# Reading a nanobody's interface with a bacterial plasmid stabilization protein

The target is a plasmid stabilization protein from bacteria. Its site is a mostly helical stretch in the N-terminal half of the sequence shown.

Target: MNNTTHYENVNFLRELAENLPRIMPSDNATRNAELLQRLANEELAQAEYEERVRAKVAIARADSRPGITTEQLRQQLQNRYQALRDDV

Starting nanobody: EVQLVESGGGLVQPGRSLTLSCAASGFTFSIYYMGWYRQAPGKQRELVAAIINEVTLYADSVKGRFTISRDNAKNSIYLQMNSLRPEDTALYYCAKAERYRLEAFVNGDMDYWGQGTQVTVSS

Predicted structure:
């Protein structure tokens, strides 16, 4: 759900940046286009980060073992969150 | 659900200033696009100003006179209108799109609109 929105936003921001001189010709068009490209790149990076997180969660769920307690699972998730925080 | 409420319009003399506000609710306000549009009697609705994150864009007719800003803590956007002219007379709307597409931005084909606030600039 959020990834689809992220990629739609990336496409919008890049299209707007590419067309800005035609749509809104102004003395700042080049700088505004550069800022919009930077925003698009940040949006793409967020989408890729969320994909990595979802992939790590999917691996943890596939590695689920019978008999682990809710507390053991909570601890595993906390450890993974700490590792992600330290990387990013 | 999504609600946009404009305020701050009025009757002013040419050369004076007004500040319009748009209070938003029903969505996370820190999304990328919102804008101000206006419609004068007998004319098509036109884009006045847009804010996309920190990037501000203005129609040529208002550039240098109007300033759009955003306050995420108050879920609001603002339009500071200085050096008002009679041709700025219009019903002013804030608007939000459900999906951000270039044609919606350009053509004013937005999904959510407020009821508008009237600005009248007259001697």
């Amino acid at each position: 759900m959020n990834n689809t929105t992220h990629y739609e936003n990336v496409n919008f921001l890049r299209e707007l940046a590419e067309n800005l001189p035609r749509i809104m010709p102004s003395d700042n068009a080049t700088r505004n286009a550069e800022l919009l490209q930077r925003l698009a790149n940040e949006e793409l990076a967020q989408a890729e980060y969320e994909e990595r997180v979802r992939a790590k969660v999917a691996i943890a769920r596939a590695d689920s073992r019978p008999g682990i307690t809710t507390e053991q699972l909570r601890q595993q998730l906390q450890n993974r969150y700490q590792a992600l925080r330290d990387d990013v | 659900e999504v609600q946009l409420v404009e305020s701050g319009g009025g009757l002013v003399q040419p050369g004076r200033s007004l500040t319009l506000s748009c209070a938003a609710s029903g969505f996370t306000f820190s999304i990328y696009y919102m804008g101000w549009y206006r419609q004068a009697p007998g004319k098509q609705r036109e884009l006045v100003a847009a804010i996309i994150n920190e990037v501000t864009l203005y129609a040529d007719s208002v550039k240098g006179r109007f300033t759009i800003s955003r306050d995420n803590a108050k879920n609001s956007i603002y339009l500071q209108m200085n050096s008002l002219r009679p041709e700025d007379t219009a019903l002013y709307y804030c608007a939000k799109a459900e999906r951000y597409r270039l044609e919606a931005f350009v053509n004013g084909d937005m999904d959510y609109w407020g009821q508008g606030t009237q600005v009248t600039v007259s001697s």

All structures and binding effects described here come from a predictive model, with none measured at the bench. Numbering is sequential along each chain, and residues belong to the nanobody unless marked as the target's. Each trial mutates the template, the best design so far, within its binding loops: CDR1, CDR2 and CDR3.

## 1. Positions 101 and 102

Mutating R to Y at position 101 and L to Q at position 102 gives a far poorer predicted binder. R101 only grazes target F12, whereas L102 rests against target L16, N19 and I23. The variant cannot be placed reliably. Polar glutamine may suit that largely greasy patch badly, though neither mutation is tested alone.

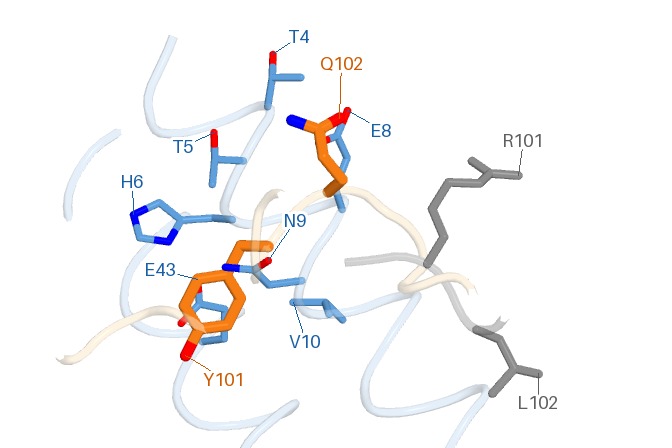
Y101 and Q102 are laid onto the earlier pose near target E8, N9 and E43, with old side chains gray, new ones orange and target residues blue. Each close-up shows one of several predicted models, with close polar atoms joined by dashes; only those that persist from model to model count as bonds in the text.

## 2. Positions 105 and 106

With F to L at position 105 and V to L at position 106, computed binding goes down. In the template, F105 spans target F12, L16, I23 and M24, while V106 meets target I23. No dependable pose emerges, suggesting that hydrophobicity alone is not enough in this part of CDR3.

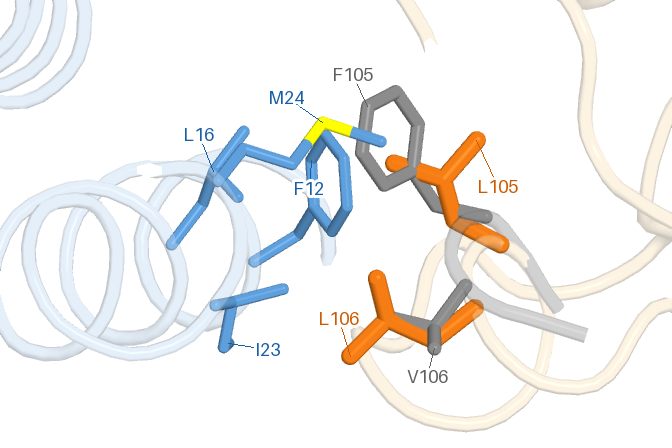
Leucines at 105 and 106 appear with target F12, L16, I23 and M24.

## 3. Positions 29, 52, 53 and 106

This trial combines F to N at position 29, I to L at position 52, N to A at position 53 and V to I at position 106. It is favored by the calculation and becomes the template.

Position 29 still has no steady partner, and positions 52, 53 and 106 stay on target F12, L39 and I23, respectively. Y33 gains target N9 and L13, while F105 loses target M24. These contacts single out no one mutation.

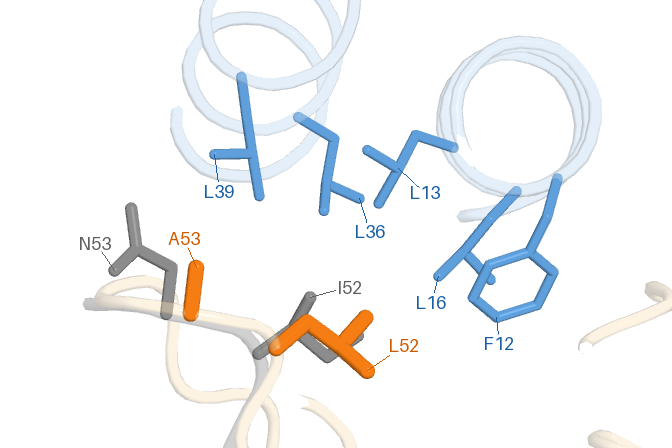
The mutations to L52 and A53 are shown with target F12, L36 and L39.

## 4. Positions 52 and 53

Reverting L to I at position 52 and A to N at position 53 is predicted to stabilize the complex. The new template differs from the start only by N29 and I106.

I52 reaches target L36 as well as F12, and N53 stays on target L39. CDR1 also shifts: N29 hydrogen-bonds to target N9, S30 does so to target E43, and I31 meets target N9. Y33 gives up its recent gains, and E54 no longer sits near the like-charged target E42. The restored pair may seat the neighboring loop better.

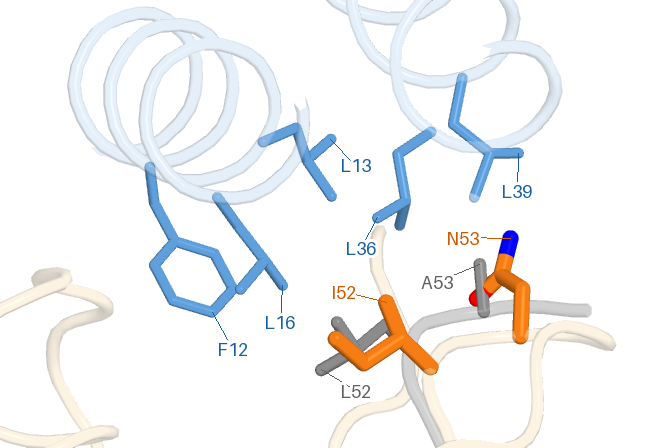
The reversions to I52 and N53 appear with target F12, L36 and L39.

## 5. Positions 31, 52, 53 and 105

The mutations are I to Q at position 31, I to Y at position 52, N to V at position 53 and F to L at position 105. Computed binding drops sharply, leaving no trustworthy pose. The template's I31 lies against target N9, L13 and E43, and I52 against target F12 and L36. Glutamine may weaken the first patch and tyrosine crowd the second, while F105's ring is lost too.

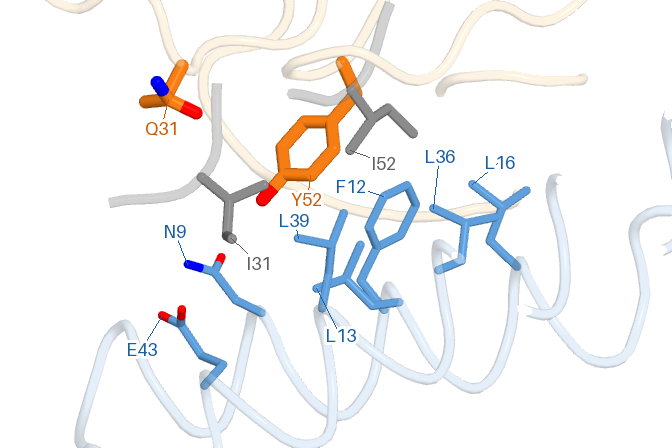
The mutations to Q31 and Y52 are drawn with target N9, F12, L13, L36 and E43.

## 6. Positions 30, 31, 58 and 105

Together, S to H at position 30, I to H at position 31, Y to F at position 58 and F to V at position 105 are strongly disfavored by the calculation. Y58 hardly reaches target M24, so likelier costs are losing S30's hydrogen bond to target E43 and the packing of I31 and F105. The variant's placement is too uncertain to tell.

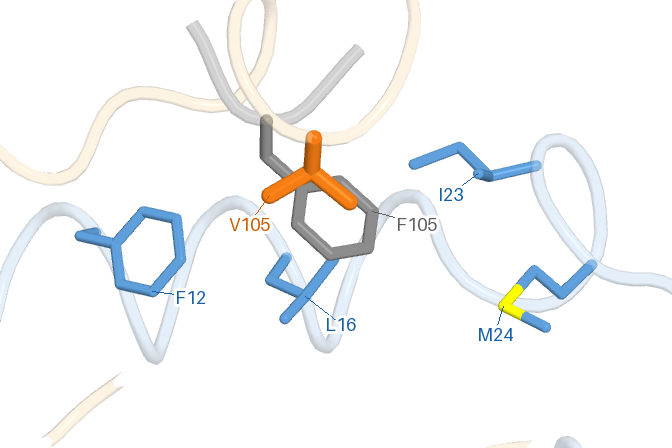
F to V at position 105 is shown beside target F12, L16, I23 and M24.

## 7. Positions 29, 31, 98 and 100

Changing N to F at position 29, I to F at position 31, E to K at position 98 and Y to F at position 100 makes a much poorer predicted binder. CDR1's hydrogen bonds to target N9 and E43 disappear, and F31 merely brushes the latter. F100 keeps target F12 but loses target N9, and position 98 stays unengaged. Bulky rings seem ill suited to this polar edge.

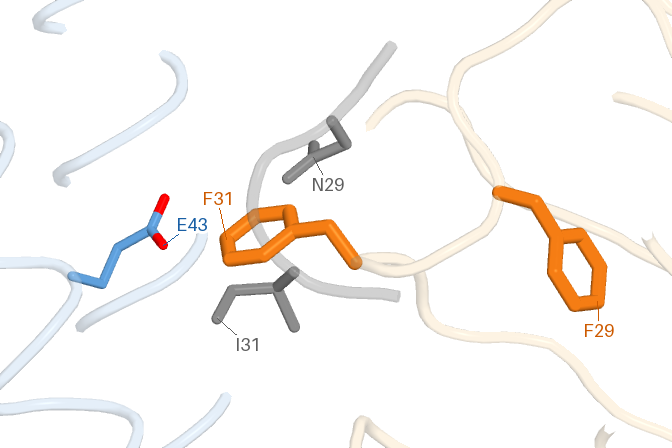
The mutations to F29 and F31 appear near target E43, with the old binder laid onto the new pose.

## 8. Positions 52, 55, 57 and 58

Here CDR2 takes I to M at position 52, V to S at position 55, L to V at position 57 and Y to L at position 58. The set is predicted to destabilize the complex severely. In the template, V55 covers target N32, L35 and L36, and L57 covers target L20, M24 and N32. Polar serine and shorter valine probably fit this leucine-rich surface poorly, though no reliable pose confirms it.

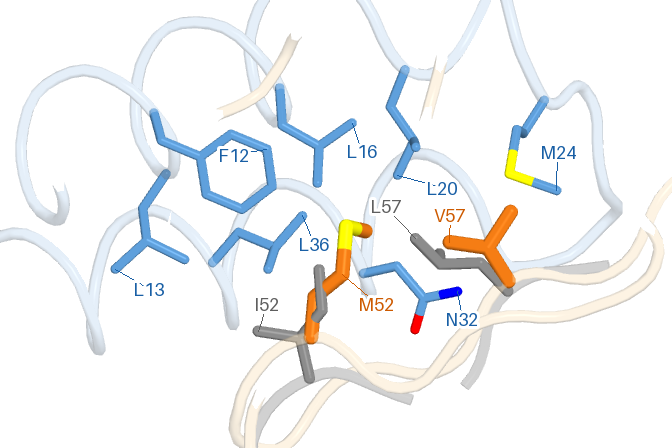
The mutations to M52 and V57 are laid onto the earlier pose beside target F12, L20, M24 and L36.

## 9. Position 33

After Y to L at position 33, computed binding goes up, and the mutation joins the template. Both side chains lean on target F12. L102 picks up target I23, while I52 leaves target F12 and F105 leaves target I23 and M24. The smaller leucine may let the loops settle differently, but the contacts do not clearly explain the gain.

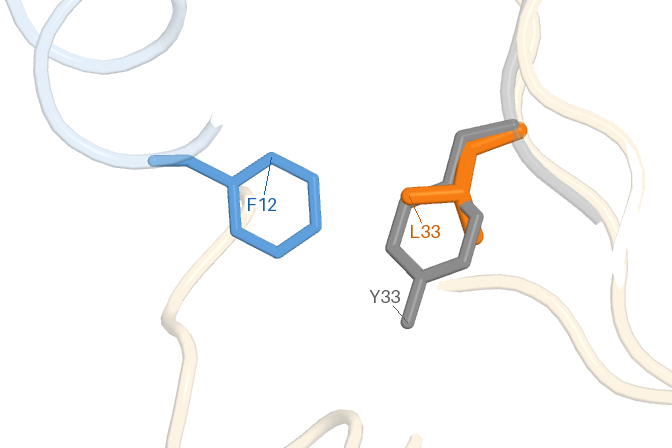
Y to L at position 33 is shown next to target F12.

## 10. Position 100

Y to V at position 100 is disfavored by the calculation. Valine still meets target N9 and F12, and I52 regains target F12. With the partners unchanged, the cause is unclear, although a broad ring may cover them more fully.

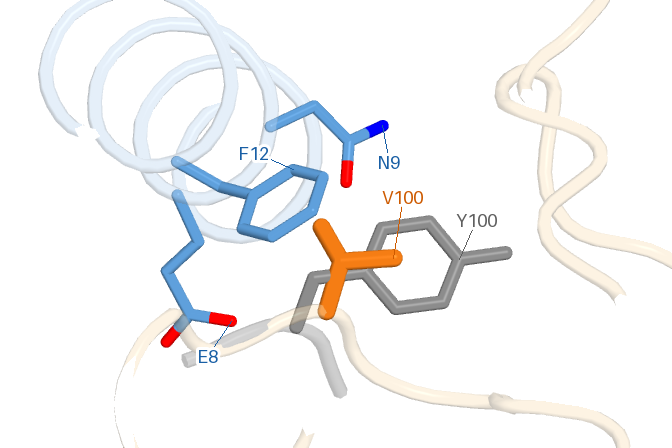
Y to V at position 100 appears with target E8, N9 and F12.

## 11. Position 29

N to L at position 29 sends computed binding steeply down. Asparagine touches target M1 and hydrogen-bonds to target N9. Leucine holds neither, and I31 also loses target E43. Since the two side chains are similar in size, the polar amide is probably what matters.

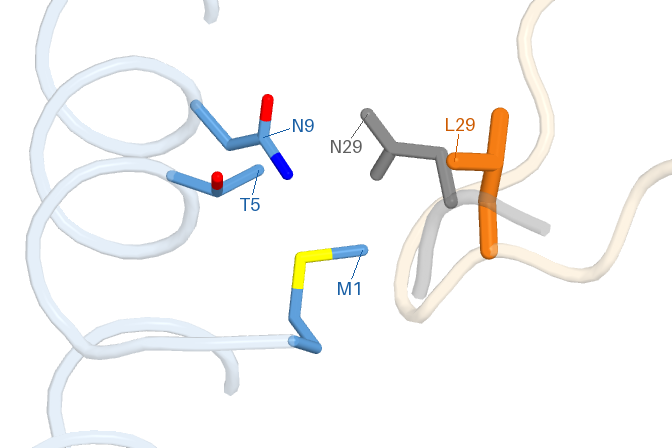
N to L at position 29 is drawn with target M1, T5 and N9.

## 12. Positions 52, 53, 58 and 99

This variant carries I to P at position 52, N to G at position 53, Y to I at position 58 and R to K at position 99. It is a far poorer predicted binder. P52 reaches target L16 and L36, but G53 scarcely meets target L39, and K99 loses arginine's salt bridge to target E8. Position 58 stays marginal. Hydrogen bonds from N29 to target N9 and S30 to target E43 also vanish, perhaps because proline and glycine reshape CDR2 and disturb its neighbor.

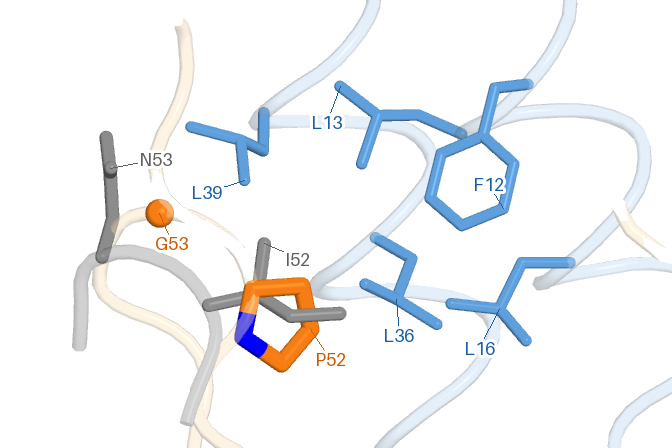
The mutations to P52 and G53 appear with target L16, L36 and L39.

## 13. Position 59

A to W at position 59 leaves computed binding about level, so the template stands. Alanine skims target M24, whereas tryptophan lies against target I23, and I52 regains target F12. The extra contact brings no clear predicted benefit.

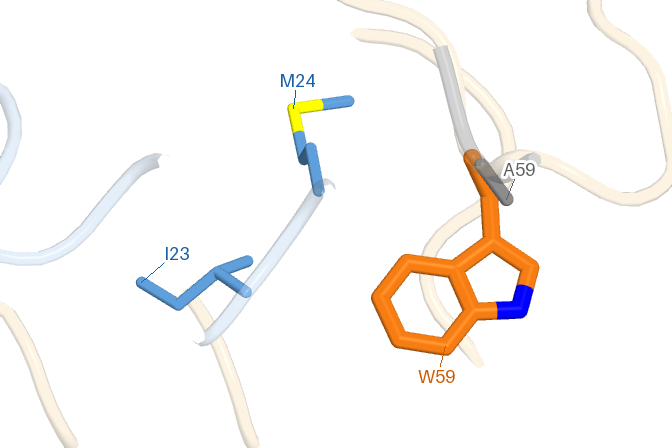
A to W at position 59 is shown with target I23 and M24.

## 14. Positions 29, 100, 104 and 106

Combining N to F at position 29, Y to L at position 100, A to D at position 104 and I to L at position 106 is predicted to destabilize the complex. Positions 100 and 106 keep their partners, and 104 still has no steady one. F29 loses target M1 and N9, S30 loses its bond to target E43, and F105 leaves target L16. Disrupting CDR1 again looks like part of the cost.

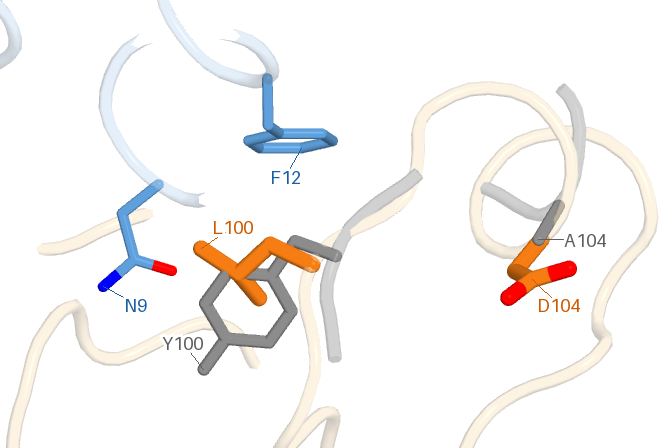
The mutations to L100 and D104 are drawn with target N9 and F12.

## 15. Position 99

R to L at position 99 is neither favored nor disfavored by the calculation, and the template keeps arginine. The salt bridge to target E8 gives way to a glancing touch. That charge pair may contribute little overall, as is common when water competes for the charges.

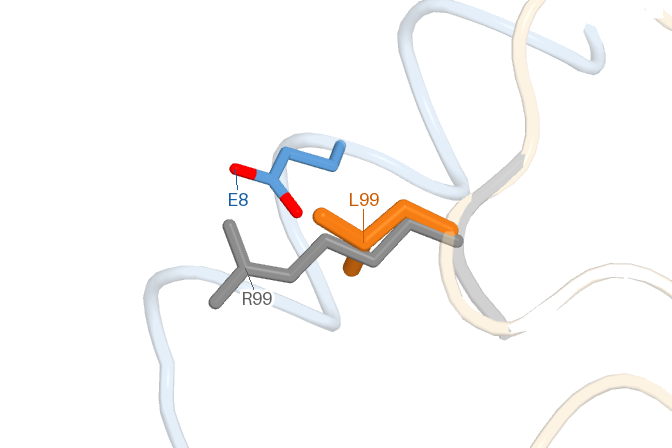
R to L at position 99 appears beside target E8.

## 16. Position 102

L to V at position 102 gives a comparable predicted binder and is not carried forward. Valine keeps target E15 and L16, loses target N19 and I23, and adds target F12. A smaller hydrophobic residue apparently can trade one patch for another here.

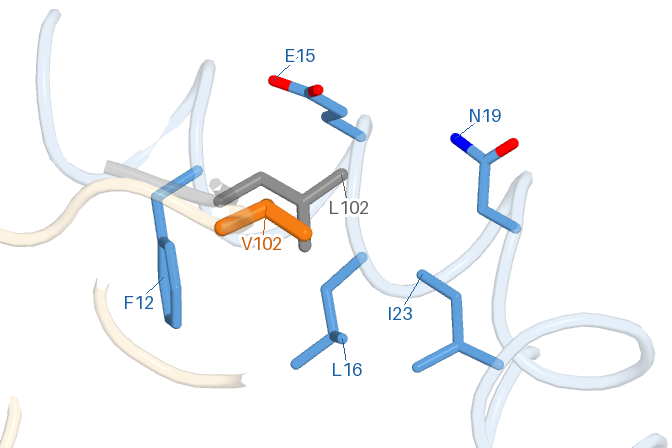
L to V at position 102 is shown among target F12, E15, L16, N19 and I23.

## 17. Positions 30 and 57

With S to I at position 30 and L to V at position 57, computed binding falls a long way. Isoleucine cannot make serine's side-chain hydrogen bonds, so the links to target N9 and E43 give way to a faint touch on target M1. V57 keeps target L20 and M24 but loses target N32. Either mutation could contribute.

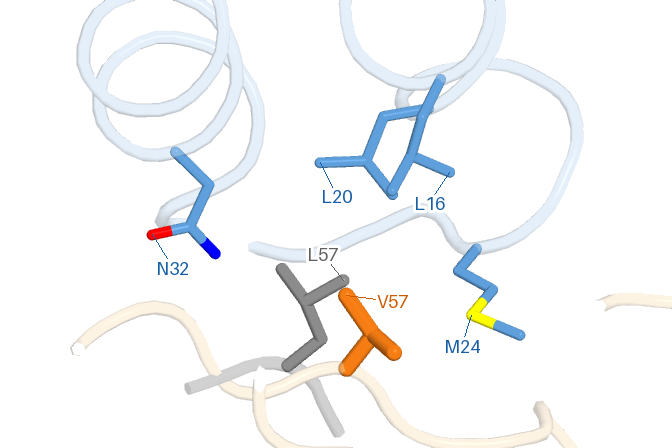
L to V at position 57 is drawn with target L16, L20, M24 and N32.

## What this target wants

The best design comes from trial 9. It carries N29, L33 and I106 and is a far better predicted binder than the start.

Final nanobody: EVQLVESGGGLVQPGRSLTLSCAASGFTNSIYLMGWYRQAPGKQRELVAAIINEVTLYADSVKGRFTISRDNAKNSIYLQMNSLRPEDTALYYCAKAERYRLEAFINGDMDYWGQGTQVTVSS

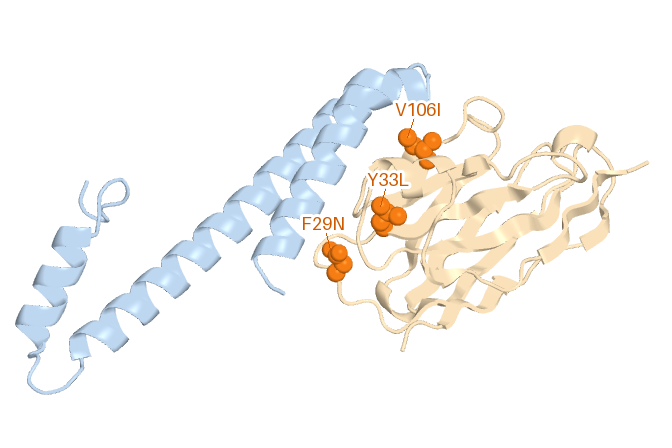
The final complex shows the target in pale blue, the nanobody in pale orange and side chains differing from the start as orange spheres.

The predictions favor a polar edge beside a hydrophobic center. At the edge, small hydrogen-bonding residues, N29 and S30, engage target N9 and E43, with I31 packed alongside. In the center, L33 and the aromatic Y100 and F105 surround target F12. Aliphatic I52, V55 and L57, together with N53, cover target L20, M24, L35, L36 and L39, while L102 and I106 meet target I23.

The calculation tolerates tryptophan at 59, leucine at 99 and valine at 102. It argues against leucine at 29 and valine at 100. Combined mutations also suggest, less directly, avoiding bulky replacements at 29 to 31, shrinking F105, or trimming the hydrophobic face of CDR2.